# Mutations in an antibody Fv against a DUF551 domain-containing protein

The target is a DUF551 domain-containing protein from Morganellaceae.

Target sequence: MQGANWVKCSEKNPERVKFILFYAGGETHAGWMLEEGCGFYSIKISKWFDYSDVTYWCDLPLPPTPEGE

Starting Fv, numbered sequentially along each chain: VH: QVQLLQSGAELVRPGASVTLSCKASGYNFALYPTHWVKQTPVRGLDWIGAFLPFVDDTASNQKVKGRAILTADKSSSTAYMELRSLTSEDSAVYYCTRPGGKPSDTVWGTGTTVTVSS VL: DVLMTQTPLSLPVSLGGQASISCRSSQSLLLGDGYTVLEWYLQKPGQSPKLLIYKGSNRLSGVPDRFSGSGSGTDFTLKISRVETEDLGVYYCFQDLQLPWTFGGGTKLEIK

The predicted pose of the binder on its target:
Amino acid sequence: MQGANWVKCSEKNPERVKFILFYAGGETHAGWMLEEGCGFYSIKISKWFDYSDVTYWCDLPLPPTPEGE
Amino acid sequence: QVQLLQSGAELVRPGASVTLSCKASGYNFALYPTHWVKQTPVRGLDWIGAFLPFVDDTASNQKVKGRAILTADKSSSTAYMELRSLTSEDSAVYYCTRPGGKPSDTVWGTGTTVTVSS
Amino acid sequence: DVLMTQTPLSLPVSLGGQASISCRSSQSLLLGDGYTVLEWYLQKPGQSPKLLIYKGSNRLSGVPDRFSGSGSGTDFTLKISRVETEDLGVYYCFQDLQLPWTFGGGTKLEIK
């Protein structure tokens, strides 16, 4: 589980109803958390995961910087 | 109390269109996808599609070939499904359903019977 | 599409008897860590479908322990012991691993 600044749900929850990445079922999903302690929705598979099935999340990467040098 | 109230039975002729409604109450409609499922005695349960109000996007089964138009009115918390170019194969009970973040929170509407006959 | 094949289509049982329903998927319903994306529904006459089992074997709160889900990958079974009249209806297996959602063809549980 590498790349982004993954945060454990046990340490800090994402902002509710914000696009994030989260880890569930051994896979990365894009979606959002409904409310603290509630489920996460995966756009990838159009599925809610129960809060207890999601272990990590992170913010989406910042957009690329187009300035070049 | 979470509920999905579906519109009443429809009797329509082949070639016509029908619009079914699914009014949500007791939860924030804009945060949940609403799915539509068709039921016939022969084929059982068939997924038609979903509308995701949060992103204003839809997904639909290729089997309906673009004949199912899924929309919503967030201000009235109502999902709509328009079925176009109806044939006798479209005679069915149609459900709306809203999966929840917990399995116990999943809600199904009461169903709308559509009968297509000449 | 994930094809869900459910047998039998009709299952007559005696009250107090046992029922066994099979569901097979055309591809694995496992996510990367073994999370099973398989559910069982019951639709009683005149009612909407109601969830009984999720993740292949987890009973929803309030579902009696005489309902038991098992299986792996592509081959799943729902067993019902000591069948009661409240158990009658049509049972469906269901996957939401990918769109389109697909259901088994249904098994009508009825008294013989």

All structures and outcomes here come from computational predictions of the interface, not from measurement.

## Heavy-chain Leu52Val and light-chain Asp33Arg

This variant has a predicted affinity similar to that of the starting design, which is kept. Heavy-chain Leu52 rests against target Tyr41, which the shorter valine only grazes. Light-chain Arg33 gives up the aspartate's hydrogen bonds to the backbone of target Gly25 and Gly26. The contacts do not explain why these losses cost so little.

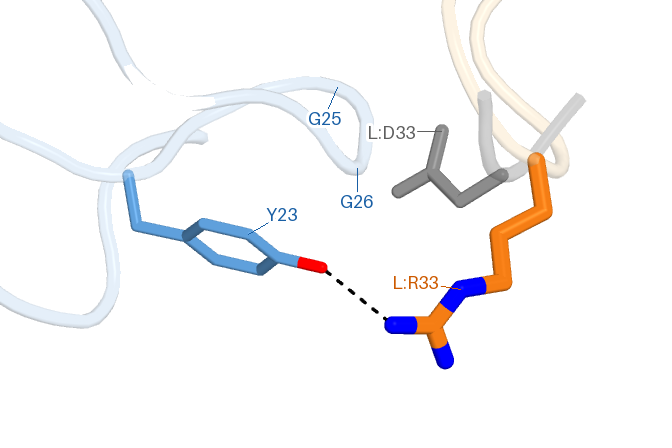
Light-chain Asp33Arg, with the old side chain gray, the new one orange, and target Tyr23, Gly25 and Gly26 blue. Each close-up shows one of several predicted models, with close polar atoms joined by dashes; the text counts only contacts that most of the models share.

## Heavy-chain Phe54Leu and light-chain Leu31Asp

Predicted affinity improves over the starting design, and both mutations are carried forward. Heavy-chain Phe54 touches target Val17, Phe19 and Trp32, while leucine keeps only Trp32. Light-chain Asp31 stays against target Gly25 but leaves Glu27 and Phe49, and light-chain Leu99 gains target Ile45. The smaller side chains may let the loops settle differently, though neither mutation can be credited alone.

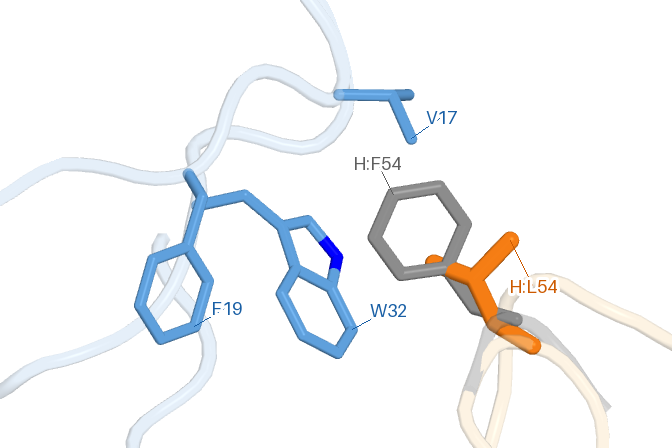
Heavy-chain Phe54Leu beside target Val17, Phe19 and Trp32.

## Heavy-chain Pro33Trp and light-chain Gly32Thr

Predicted binding trails far behind that of the best design so far, and the pair is dropped. Heavy-chain Pro33 lies against target Tyr41, and light-chain Gly32 shares a backbone hydrogen bond with target Gly25. The variant cannot be placed reliably on the target, so crowding by tryptophan or backbone strain from threonine remains conjecture.

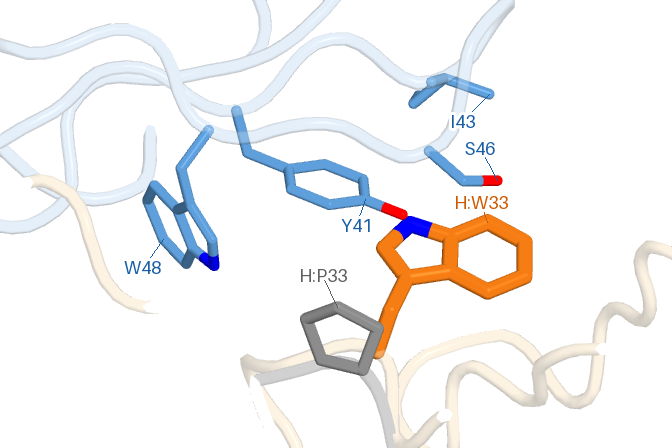
Heavy-chain Pro33Trp laid onto the earlier design's pose, with target Tyr41, Ile43, Ser46 and Trp48.

## Heavy-chain Pro99Ser and Gly101Pro

This variant has higher computed affinity than the best design so far and replaces it. Heavy-chain Ser99 preserves the backbone hydrogen bond to target Trp48. Where heavy-chain Gly101 only skims the surface, proline fits against target Leu34, Cys38, Gly39 and Trp48. Its ring plausibly buries nonpolar surface and stiffens the loop, although the serine may also contribute.

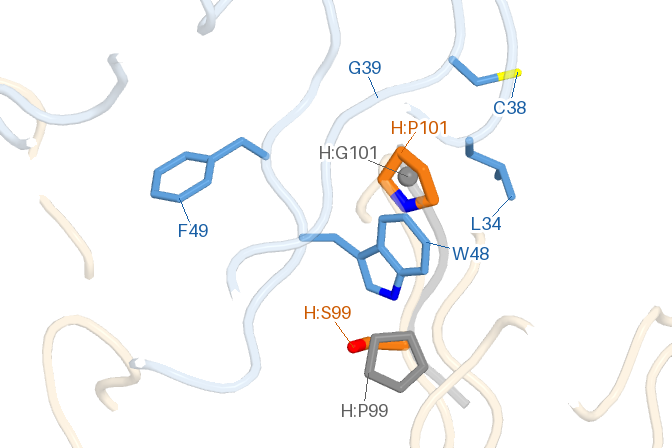
Heavy-chain Gly101Pro and Pro99Ser with target Leu34, Cys38, Gly39, Trp48 and Phe49.

## Heavy-chain Leu54Val and light-chain Asp31Gln

Predicted affinity is retained, and the best design so far stands. Heavy-chain Val54 keeps target Trp32 and adds Val17. Light-chain Gln31 gains a hydrogen bond to target Lys47, while light-chain Asp33 loses one to target Gly25. The gains and losses may roughly cancel.

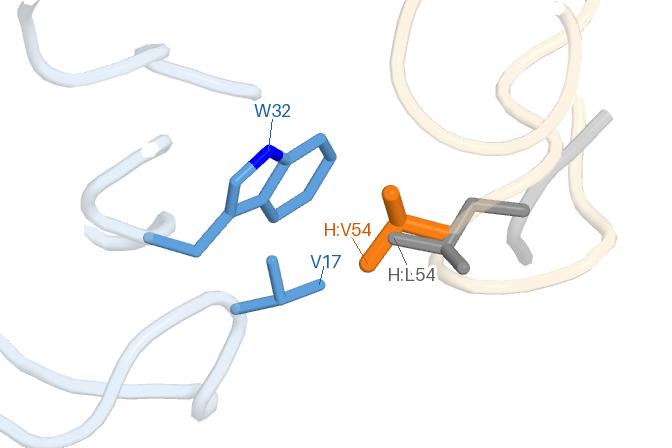
Heavy-chain Leu54Val with target Val17 and Trp32.

## Heavy-chain Tyr32Leu and Pro33Leu

Modelled binding falls far short of the best design so far, and neither mutation is kept. The leucines still meet target Trp48 and Tyr41, respectively, and heavy-chain Asp57 even gains hydrogen bonds, so the contacts do not explain the loss. Leucine may be a poor substitute for tyrosine's flat ring, proline's fixed backbone, or both.

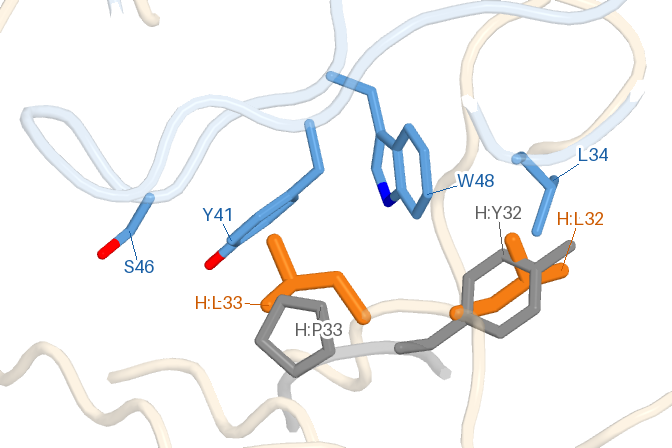
Heavy-chain Pro33Leu and Tyr32Leu with target Leu34, Tyr41, Ser46 and Trp48.

## Heavy-chain Tyr32Met and Gly100Asp

This variant has lower predicted affinity than the best design so far and is set aside. Heavy-chain Met32 keeps target Trp48 and adds Leu34, while heavy-chain Asp100, like the glycine, only brushes Trp48. The cost could come from losing an aromatic ring or from placing a carboxylate near nonpolar surface.

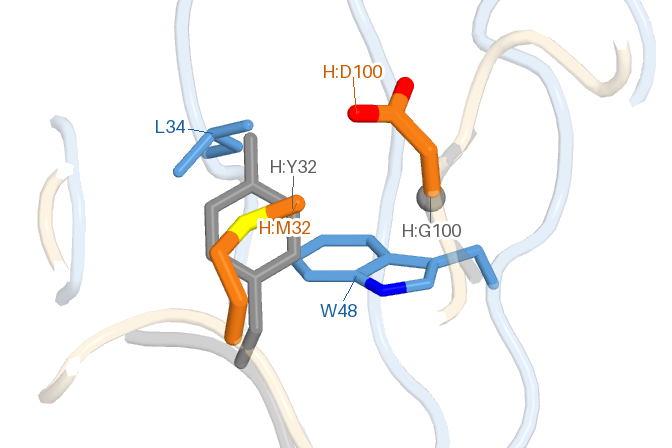
Heavy-chain Tyr32Met and Gly100Asp with target Leu34 and Trp48.

## Heavy-chain Leu54Pro

Computed affinity diminishes relative to the best design so far, so leucine stays. Proline maintains the contact with target Trp32 and adds Phe19, which leaves the decline unexplained by contacts. Because proline removes a backbone NH and restricts backbone angles, it may strain this part of CDR-H2.

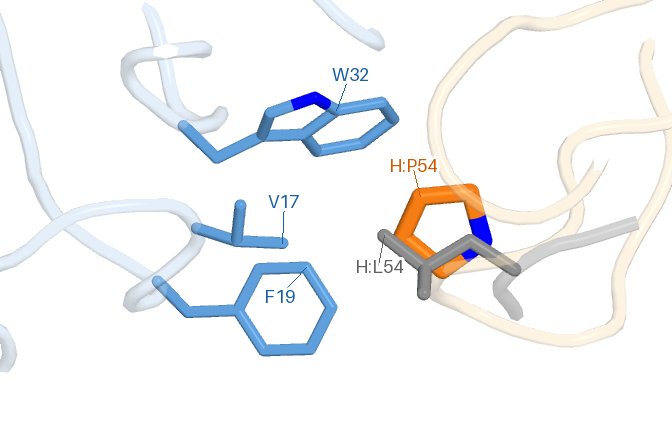
Heavy-chain Leu54Pro with target Val17, Phe19 and Trp32.

## Heavy-chain Tyr32Val and Pro33Gln

Predicted binding lags far behind the best design so far, and the variant is discarded. Heavy-chain Tyr32 and Pro33 sit against target Trp48 and Tyr41, respectively, but no dependable arrangement of the complex emerges with their replacements. The original pair probably helps shape CDR-H1 to these aromatic residues.

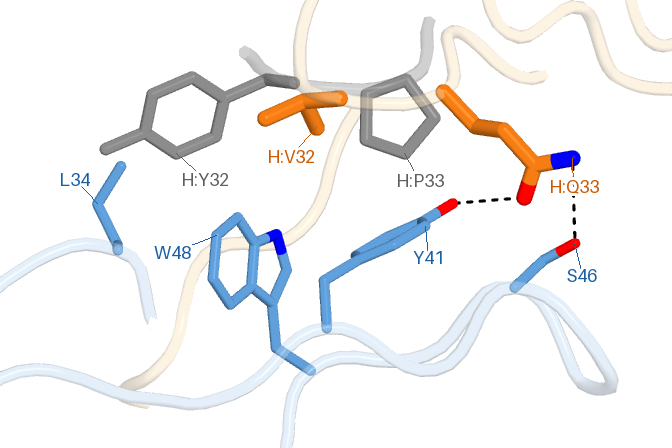
Heavy-chain Pro33Gln and Tyr32Val with target Leu34, Tyr41, Ser46 and Trp48.

## Light-chain Trp101His

This variant has higher predicted affinity than the best design so far and is carried forward. Tryptophan makes only glancing contact with target Ile45 and Ser46. Histidine forms a hydrogen bond to the Ile45 backbone and nestles against Ser46. Heavy-chain His35 also reaches target Ser46, and heavy-chain Tyr32 regains target Leu34. The gain belongs to this single mutation, probably because a smaller polar ring suits the exposed backbone.

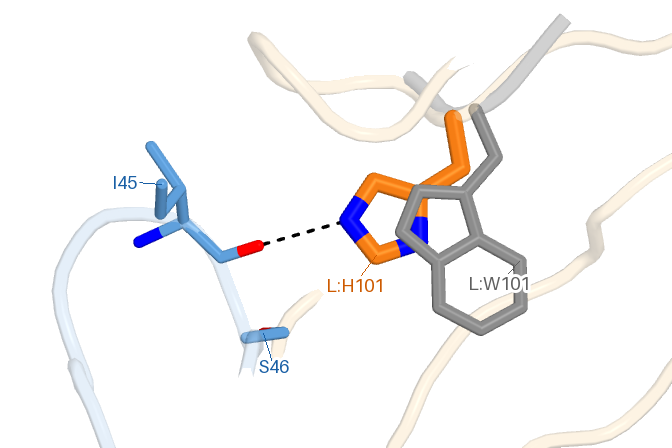
Light-chain Trp101His with target Ile45 and Ser46.

## Heavy-chain Leu54Lys and light-chain Leu99Trp

Modelled affinity declines from the best design so far, and both leucines stay. Heavy-chain Lys54 keeps the contacts that leucine now makes with target Val17 and Trp32, and adds a hydrogen bond to the Val17 backbone. Light-chain Trp99 still touches target Ile45. A charge on a hydrophobic patch, or the tryptophan's bulk, may outweigh the added bond.

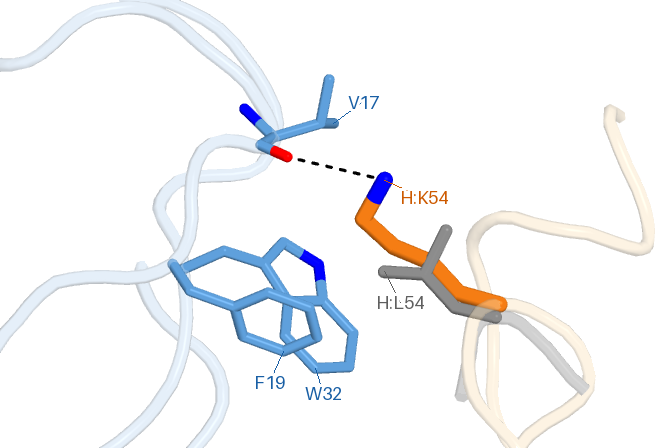
Heavy-chain Leu54Lys with target Val17, Phe19 and Trp32.

## Heavy-chain Tyr32Leu and light-chain Leu99Tyr

Predicted binding is far weaker than that of the best design so far, and the pair is rejected. Heavy-chain Leu32 touches target Leu34 and Trp48, as tyrosine does. Light-chain Tyr99 loses target Ile45 and scarcely reaches Lys44 and Ser46. Either the missing heavy-chain ring or the lost Ile45 contact could be responsible.

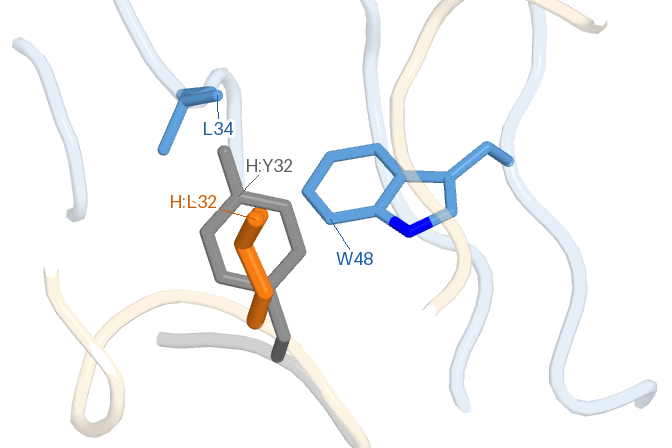
Heavy-chain Tyr32Leu with target Leu34 and Trp48.

## Heavy-chain Leu52Asp and Asp57Leu

This variant has higher computed affinity than the best design so far, and both mutations are adopted. Heavy-chain Asp52 keeps target Trp32 but releases Tyr41. Heavy-chain Leu57 settles against target Ile43, which the aspartate hardly reaches, and heavy-chain Lys102 gains contact with target Asp50. The exchange preserves net charge and may put the nonpolar side chain where it is more useful.

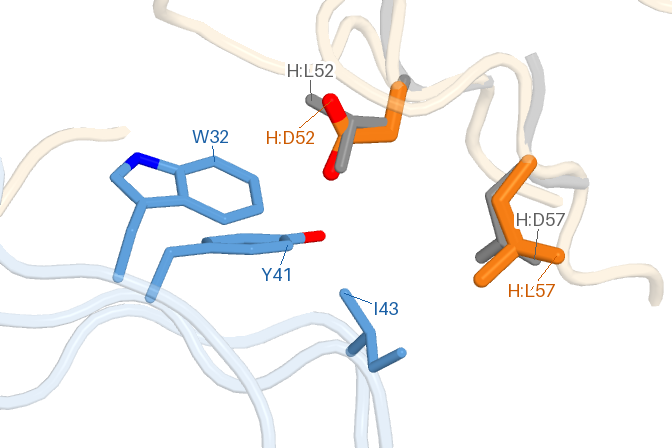
Heavy-chain Leu52Asp and Asp57Leu with target Trp32, Tyr41 and Ile43.

## Light-chain Tyr35Asn

Predicted affinity holds at about the level of the best design so far, and the mutation is not adopted. Both side chains make only marginal contact with target Asp53, suggesting that this ring contributes little in the current design.

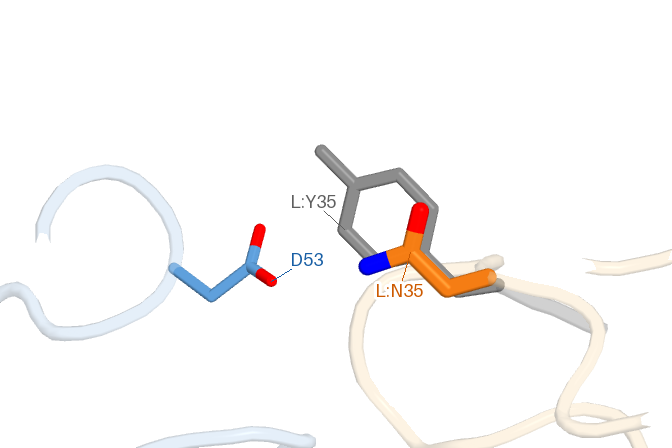
Light-chain Tyr35Asn with target Asp53.

## Heavy-chain Val55Ile and light-chain Tyr35Asn

Modelled binding resembles that of the best design so far, which is kept. Heavy-chain Val55 leans on target Phe19, whereas isoleucine lightly brushes Phe19, Trp32 and Ile43. Light-chain Asn35 again only grazes target Asp53. The extra carbon of isoleucine appears to offer no closer fit.

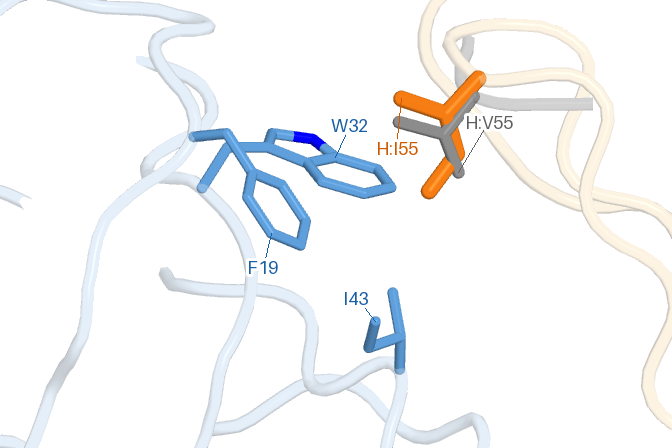
Heavy-chain Val55Ile with target Phe19, Trp32 and Ile43.

## Heavy-chain Ala30Thr and Val55Ile

This variant's predicted affinity is similar to that of the best design so far, and neither mutation is kept. Heavy-chain position 30 has no persistent target contact as alanine or threonine. Heavy-chain Ile55 again trades firm contact with target Phe19 for several faint ones, apparently at little cost.

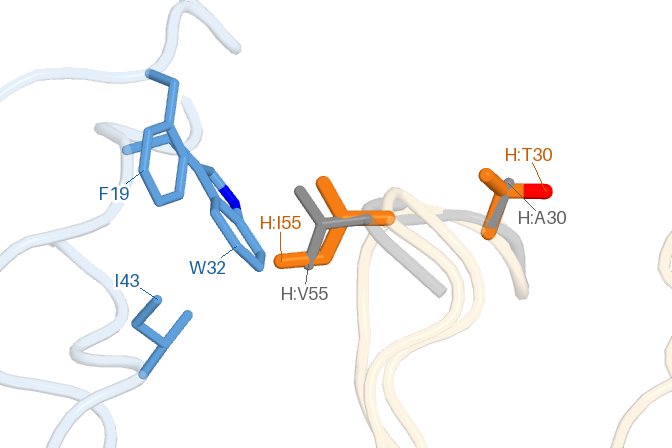
Heavy-chain Val55Ile and Ala30Thr with target Phe19, Trp32 and Ile43.

## The resulting design

The best design overall carries heavy-chain Leu52Asp, Phe54Leu, Asp57Leu, Pro99Ser and Gly101Pro, with light-chain Leu31Asp and Trp101His. Its predicted binding is far better than that of the start, and its interface is modelled with confidence.

Final sequence: VH: QVQLLQSGAELVRPGASVTLSCKASGYNFALYPTHWVKQTPVRGLDWIGAFDPLVDLTASNQKVKGRAILTADKSSSTAYMELRSLTSEDSAVYYCTRSGPKPSDTVWGTGTTVTVSS VL: DVLMTQTPLSLPVSLGGQASISCRSSQSLLDGDGYTVLEWYLQKPGQSPKLLIYKGSNRLSGVPDRFSGSGSGTDFTLKISRVETEDLGVYYCFQDLQLPHTFGGGTKLEIK

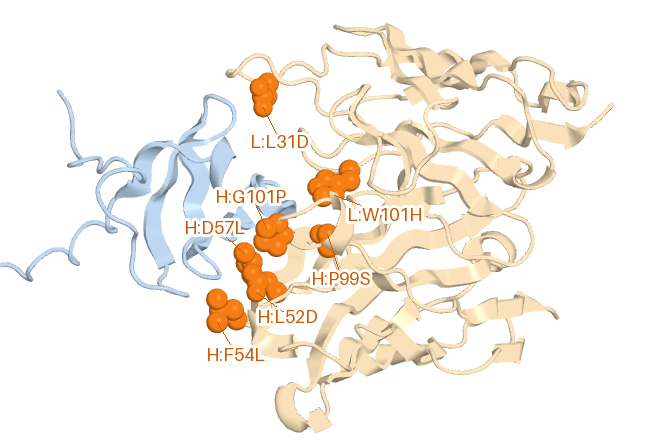
The whole final complex, with the target pale blue, the binder pale orange, and side chains that differ from the start as orange spheres.

## What this target wants from a binder

The predictions favor rings against target Leu34, Tyr41 and Trp48, supplied by heavy-chain Tyr32, Pro33 and Pro101, along with a backbone hydrogen bond from heavy-chain position 99. Over target Val17, Phe19, Trp32 and Ile43, they favor medium-sized aliphatic side chains at heavy-chain positions 54, 55 and 57, with Asp52 accompanying Leu57.

Elsewhere the favored partners are mostly polar. Light-chain His101 bonds to the backbone of target Ile45, a residue that light-chain Leu99 also touches, and light-chain Gly32 and Asp33 engage the target backbone at Gly25 and Gly26. Salt bridges join heavy-chain Lys102 to target Asp50, light-chain Lys55 to target Asp53, and light-chain Asp96 to target Lys47, though no variant mutates these residues.

The predictions disfavor proline at heavy-chain position 54. On the less direct evidence of paired mutations, they also disfavor lysine there, replacement of heavy-chain Tyr32 or Pro33, and large aromatics at light-chain position 99. Several variants add contacts yet lose predicted affinity, which suggests that a side chain must suit both the target surface and the loop that carries it.